Engineer: The target is a DUF538 family protein from Magnoliopsida.

Target sequence: MACQQRQIIEQQRNEAEIFKGEAICKQKSRLLLDEMLLPRGLLPLDNIVEMGINRVTGFVWLRQRQKKVHRFNAIGRTVSFDTEVTAFVEEHVMRRITGVKTKELFVWLPVSTIFIDDPSSNKILFANSSGIARSFPLSAFNLQEDQTPQQHLRPQSTTNFF

Starting minibinder: SKYINIDDNPEAILDFFTREELKEQLEEAIKDPNISEEERKIYKEFLEALKKGDGEFKELVKEKAPEILEERKKQ

This is the structural model for those sequences.
């Protein structure tokens, strides 16, 4: 598994934009989610040290210093993020995810796909590679520290013309 | 569609693991210091039902799944 994941990263690097540093990686990962119309809280990661984005393929990788286990309080669910997380990302979808697991009852279940099927439903789905899926309210994945929807949607400054 | 949504039947996850894998996952879950004592008690009941090897384990999980989710929300 780790060998395959690194081979894919190597294939993707040539055309990828690569960011290093926790501050910029945190910013870029959140902006990517905005761009793909996914909630920023899907990646509650504060210690990403490297991120790559291949815009030709949609491939993204994240490297963090240590594994993170995060509890989404609004839904009472725990998700683990490995030191290396990869996915193919497009509007409303993360697919072929590696390095992410959910706690389902007493088992850790790998997440393969996260997607919004009906944008009007306020639902997001997490599915494994065998097709097992859970739905959750989209609002459970909002970041409380960022209350601005999207920065590029802010209107241009108004200037009075004579 | 190609997804099996388990919102209403979370016990369906059990079909994707062997009995030995479920036993190992239960034993590890029971040791987790971050779960409530009520959740730990439920997992011990699951382990006992799994060891018996009759058909009741999956129904017990179905019955108790709402209690597990409620315990996690209290945290």

All structures and binding changes here are predictions, not measurements.

Do the binder mutations p.Pro10Gln, p.Gln25Lys and p.Phe46Met weaken or strengthen binding?

Analyst: Neither; predicted binding is steady, so the start remains the running best. In helix 1, Gln10 adds hydrogen bonds to the target's Arg77 and Arg134, while Lys25 and Met46 preserve contact with its Phe106. Losses elsewhere may offset the gains.

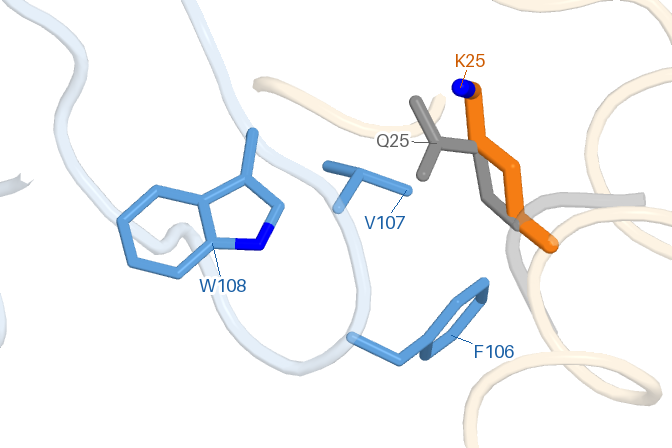
p.Gln25Lys beside target Phe106, Val107 and Trp108, with old side chains gray, new ones orange and target residues blue. Each close-up shows one of several predicted models, with close polar atoms joined by dashes; the discussion ignores those that don't recur across predictions.

Engineer: Are p.Ile4Lys, p.Ala29Asn and p.Leu69Arg tolerated?

Analyst: Yes, with predicted affinity about unchanged, but they aren't kept. Loop residue 4 loses its backbone hydrogen bonds to target Gly131 and Ala133, and Arg69 nears the like-charged target Arg77. In helix 2, Asn29 may compensate by bonding to target Lys103 and Phe106.

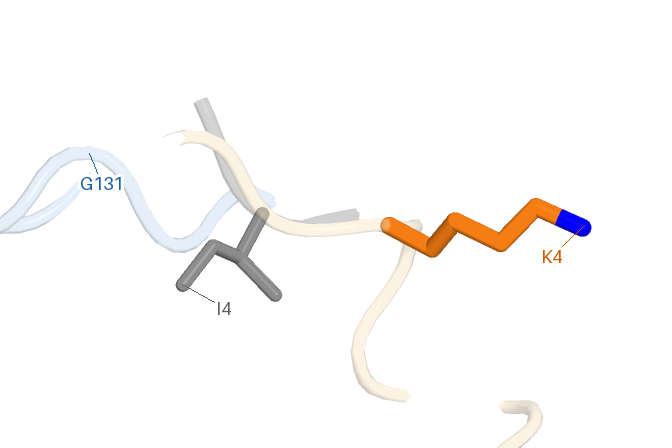
p.Ile4Lys near target Gly131.

Engineer: Evaluate p.Phe46Lys: better, worse or equivalent?

Analyst: A worse binder, by prediction, and dropped. Lysine still reaches the target's Phe106 from helix 3, but a charge probably suits that aromatic ring less than phenylalanine or methionine does.

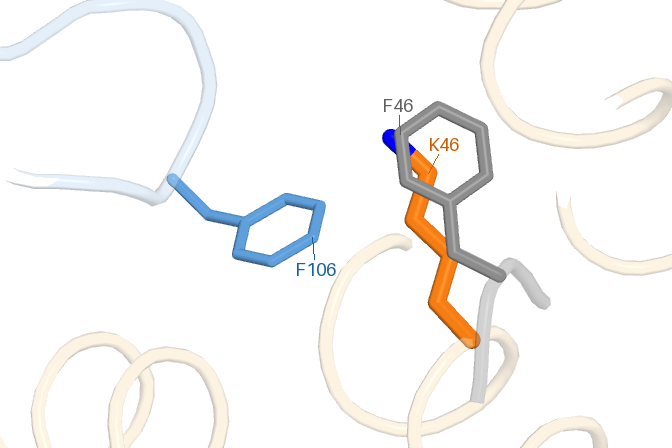
p.Phe46Lys beside target Phe106.

Engineer: How would p.Phe16Val, p.Ile68Val and p.Arg72Gln change the interaction?

Analyst: They would likely strengthen it, and this candidate becomes the running best. In helix 4, Gln72 retains hydrogen bonds to target Arg71 and Leu105 while removing a positive charge near Lys103, plausibly easing repulsion. Val68 still meets target Leu105, and in helix 1 Val16 trades Ser130 and Ile132 for Leu109. The binder's Gln25 gains a hydrogen bond to the target's Trp108 backbone. No single mutation can be credited.

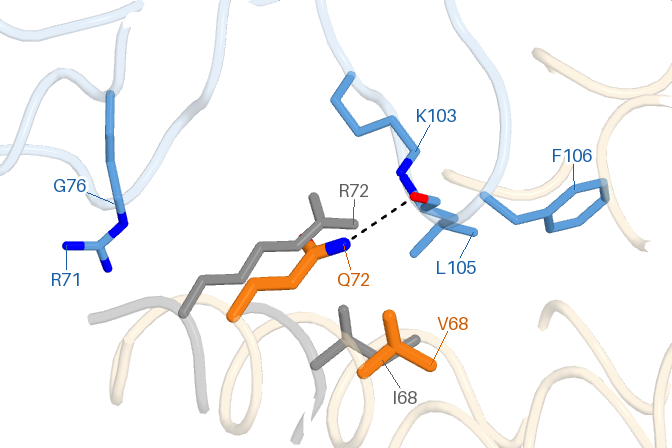
p.Arg72Gln and p.Ile68Val with target Arg71, Lys103, Leu105 and Phe106.

Engineer: What happens to binding with p.Phe17Ser?

Analyst: It likely goes down, so Phe17 stays. Its ring, in the loop after helix 1, covers the target's Val107 and Leu109. Small, polar serine makes no lasting contact, presumably leaving that greasy patch exposed.

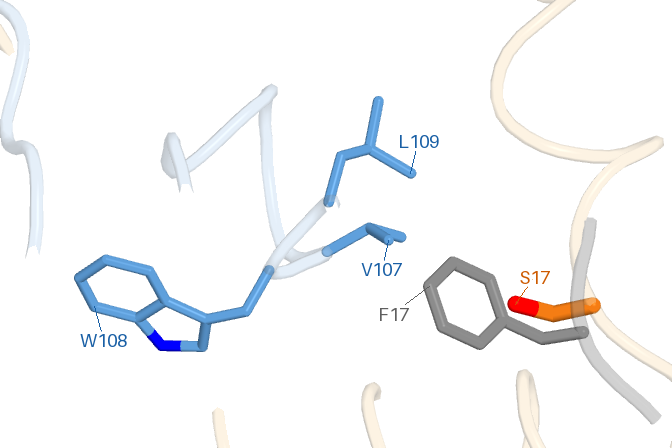
p.Phe17Ser near target Val107, Trp108 and Leu109.

Engineer: Is a candidate with p.Ile13Phe, p.Phe17His and p.Leu26Met likely to gain or lose affinity?

Analyst: Likely to lose a great deal, and it is discarded. In helix 1, Phe13 reaches target Leu109 but gives up Glu104 and Ile132. The more polar His17 only grazes the patch Phe17 covered, while Met26 maintains contact with target Phe106.

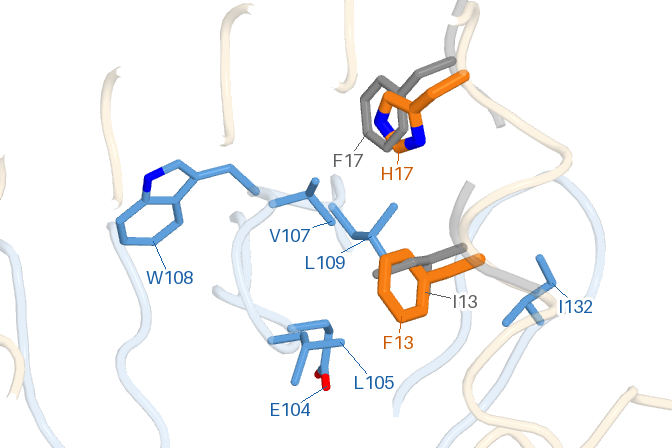
p.Ile13Phe and p.Phe17His with target Glu104, Val107, Leu109 and Ile132.

Engineer: Do p.Val16Ala, p.Phe17Leu and p.Lys62Ile weaken or strengthen binding?

Analyst: They weaken it in the prediction and aren't kept. The smaller Ala16 and Leu17 both let go of target Leu109, suggesting that this patch needs bulk as well as hydrophobicity. Position 62, in helix 4, has no stable target contact either way.

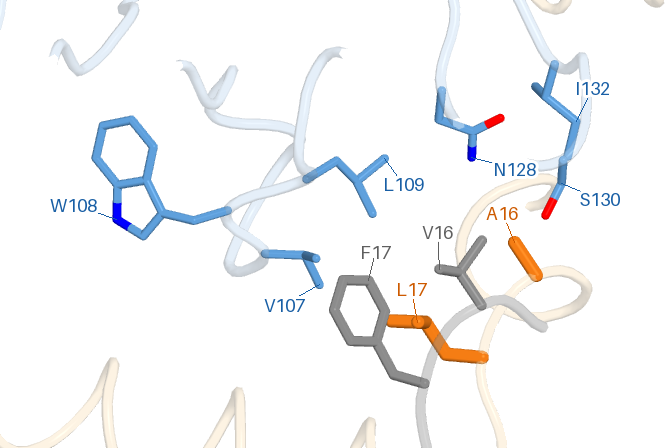
p.Phe17Leu and p.Val16Ala near target Val107, Leu109 and Ile132.

Engineer: Are p.Gln25Phe, p.Val61Ala and p.Val68Trp tolerated?

Analyst: No, predicted affinity falls sharply, and the running best stands. Phenylalanine cannot make Gln25's side-chain hydrogen bond to target Trp108, and tryptophan may crowd target Leu105, which Val68 touches and Val61 brushes. The candidate has no reliable modelled placement, so these explanations are tentative.

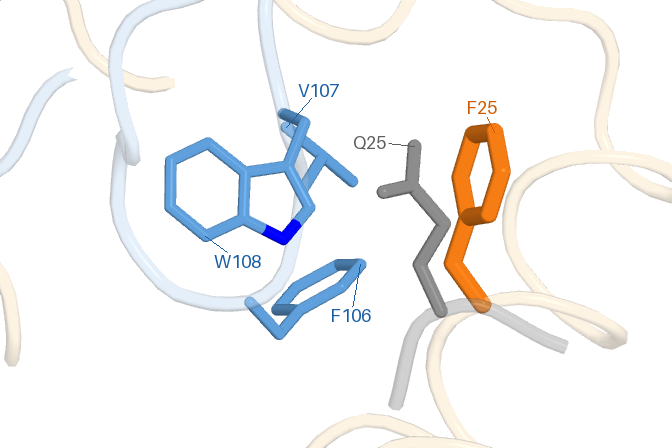
p.Gln25Phe near target Phe106, Val107 and Trp108.

Engineer: Evaluate p.Ile6Arg, p.Tyr43His and p.Ala65Arg.

Analyst: A far worse predicted binder, also discarded. Loop residue Ile6 lies against target Ile132 and Arg134, Tyr43 against Phe106, and Ala65 against Leu105. Long, charged arginines probably fit such sites poorly, but the new complex is too uncertain to show its contacts.

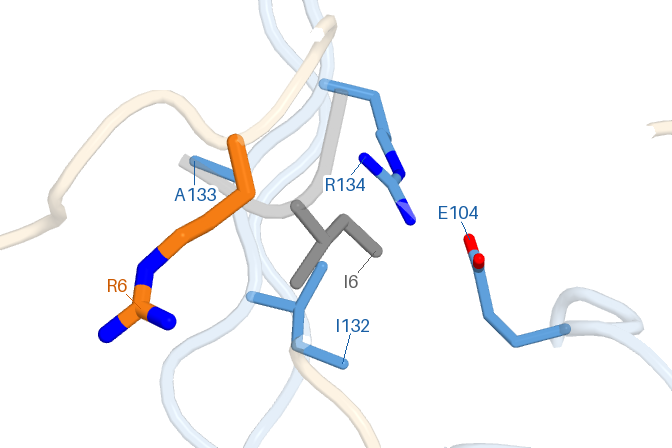
p.Ile6Arg near target Glu104, Ile132, Ala133 and Arg134.

Engineer: How would p.Leu69Glu change the interaction?

Analyst: It would likely strengthen it, giving a new running best. This helix 4 position exchanges contact with target Leu105 for salt bridges to Arg77 and Arg134. That attraction apparently outweighs having the target's negative Glu104 nearby.

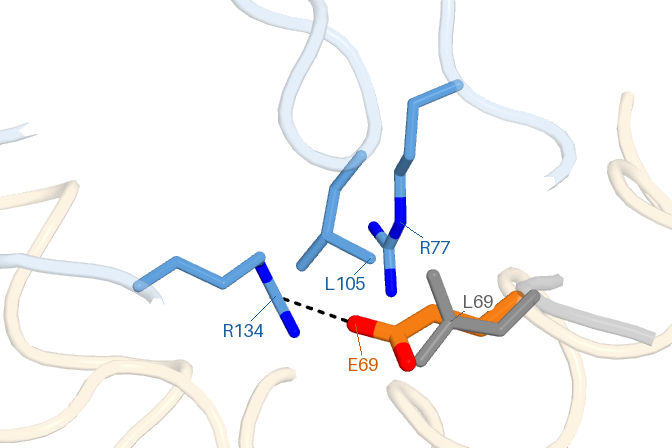
p.Leu69Glu with target Arg77, Leu105 and Arg134.

Engineer: What happens with p.Tyr3Phe, p.Ile6Leu and p.Gln25Phe?

Analyst: Binding likely drops steeply, so none is kept. In the N-terminal loop, Phe3 retains tyrosine's contacts, including target Phe115 and Ala127, and Leu6 retains most of isoleucine's. Phe25 loses the bond to target Trp108, and binder Ile13 slips off Leu105 and Ile132. Both candidates with Phe25 fare badly, though neither isolates it.

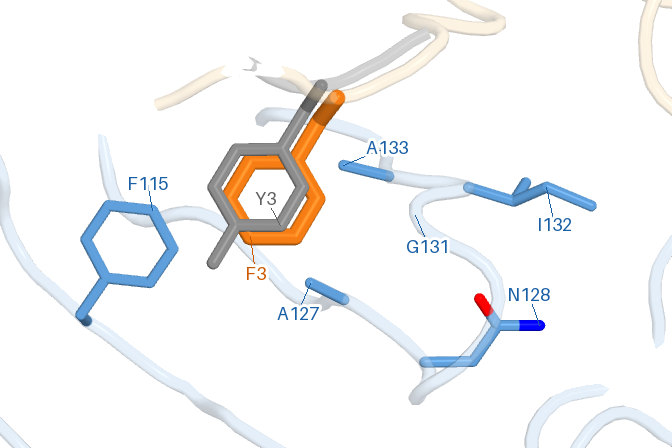
p.Tyr3Phe with target Phe115, Ala127, Gly131 and Ala133.

Engineer: Is p.Asp7Glu likely to gain or lose affinity?

Analyst: Likely neither, and Asp7 stays. The longer glutamate loses this loop's salt bridge to target Arg134, so that bridge seems dispensable here.

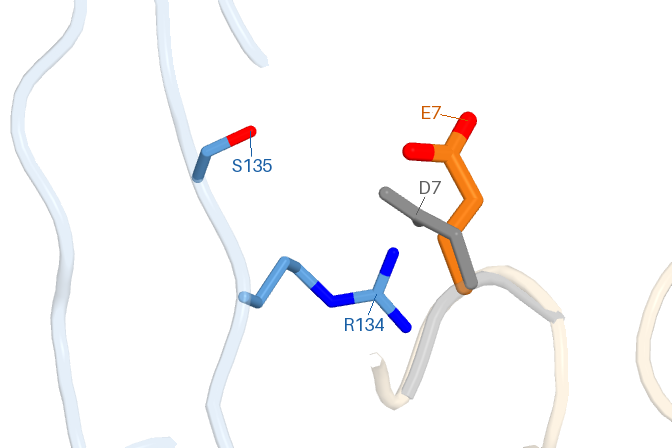
p.Asp7Glu near target Arg134 and Ser135.

Engineer: Do p.Val16Tyr, p.Leu22Asp and p.Gln75Asn weaken or strengthen binding?

Analyst: They greatly weaken predicted binding and are dropped. Tyr16 adds contact with target Glu104 and Ile132, and the C-terminal Asn75 bonds to Arg71. In helix 2, however, Asp22 scarcely reaches target Phe106, where leucine sat closely. A charge in this hydrophobic cluster is a plausible cause.

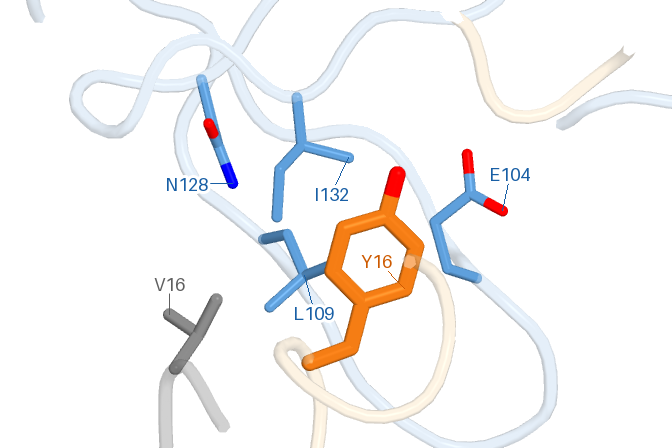
p.Val16Tyr near target Glu104, Leu109 and Ile132, with the old binder overlaid on the new pose.

Engineer: Is p.Lys73Ser tolerated?

Analyst: Yes, predicted affinity holds, though the running best is unchanged. Serine gives up a backbone hydrogen bond between helix 4 and target Arg71, which apparently contributes little.

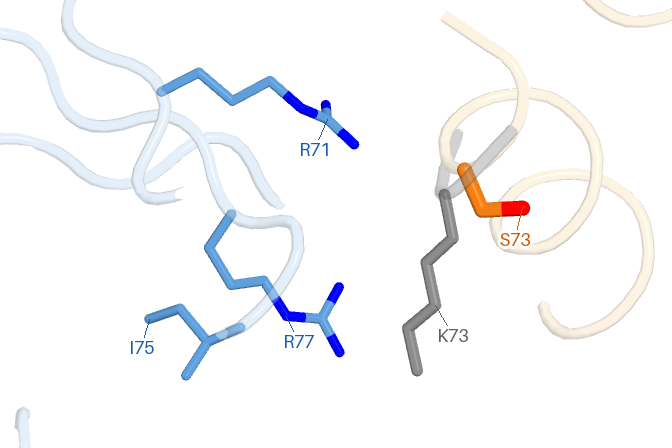
p.Lys73Ser near target Arg71, Ile75 and Arg77.

Engineer: Evaluate p.Asn5Phe, p.Tyr43Phe and p.Lys52Gln.

Analyst: A better predicted binder, and the new running best. In the N-terminal loop, Phe5 rests on target Leu125 and Ala133, where asparagine made only glancing contact. In helix 3, Phe43 swaps a hydrogen bond to the target's Leu105 backbone for nonpolar contact with that residue and keeps Phe106. Gln52, like the lysine, stays off the interface. Extra hydrophobic burial may explain the combined gain.

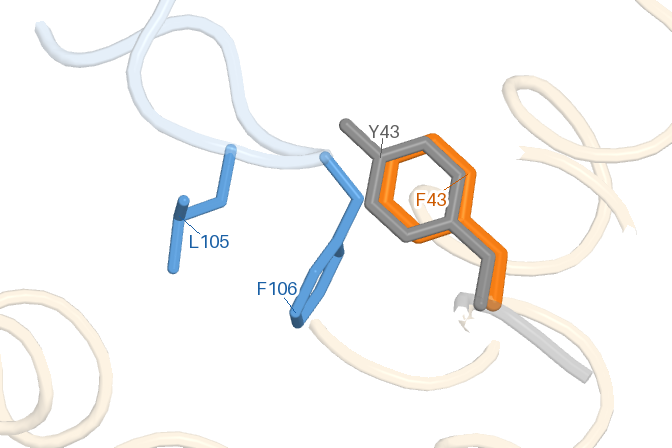
p.Tyr43Phe beside target Leu105 and Phe106.

Engineer: How would p.Lys2Glu, p.Leu26Ser and p.Phe43Val change the interaction?

Analyst: They would likely weaken it, and aren't kept. Ser26 and Val43 still touch target Phe106, but Val43 misses Leu105, and the binder's Leu14 and Leu22 lose Phe106. Smaller side chains probably loosen the pocket around that ring. Position 2 only skims target Gly131, before and after.

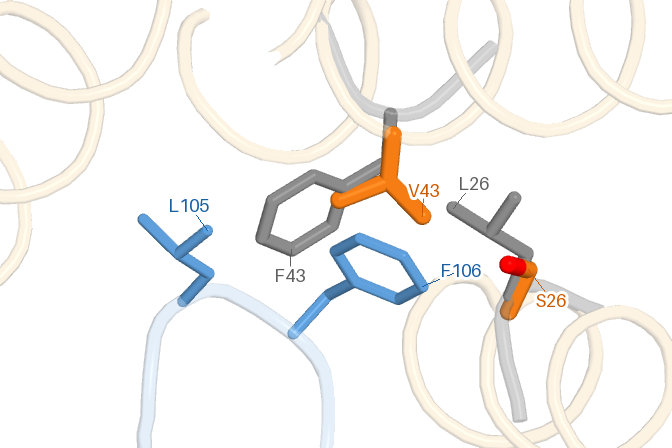
p.Phe43Val and p.Leu26Ser beside target Leu105 and Phe106.

Engineer: Which design is best overall?

Analyst: The one carrying p.Asn5Phe, p.Phe16Val, p.Tyr43Phe, p.Lys52Gln, p.Ile68Val, p.Leu69Glu and p.Arg72Gln. It is predicted to bind far better than the start, with a confidently modelled interface.

Final sequence: SKYIFIDDNPEAILDVFTREELKEQLEEAIKDPNISEEERKIFKEFLEALKQGDGEFKELVKEKAPEVEEEQKKQ

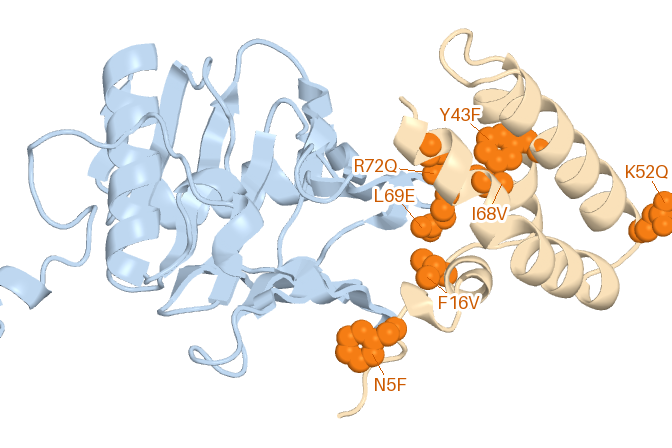
The final complex, with the target pale blue, the binder pale orange and side chains differing from the start as orange spheres.

Engineer: What does this target want from a binder?

Analyst: The predictions favor a hydrophobic pocket for the target's loop residues Leu105 and Phe106. Binder Leu14, Leu22, Leu26, Phe43, Phe46 and Phe57 surround the ring, while the compact Ala65 and Val68 flank the leucine. Beside these, Ile13, Val16 and an aromatic Phe17 cover the target's Val107 and Leu109 patch.

Binder residues 3 to 6 follow the target strand from Gly131 to Arg134, offering backbone hydrogen bonds and largely hydrophobic side chains. At the polar edges, the predictions favor an acid at 69 facing target Arg77 and Arg134, a neutral residue at 72, and glutamine at 25 for the target's Trp108 backbone.

They disfavor lysine at 46 and serine at 17. Less certainly, because the mutations come in groups, they disfavor charges at 6, 22 and 65, shrinking 26 or 43, and large aromatics at 13, 25 or 68.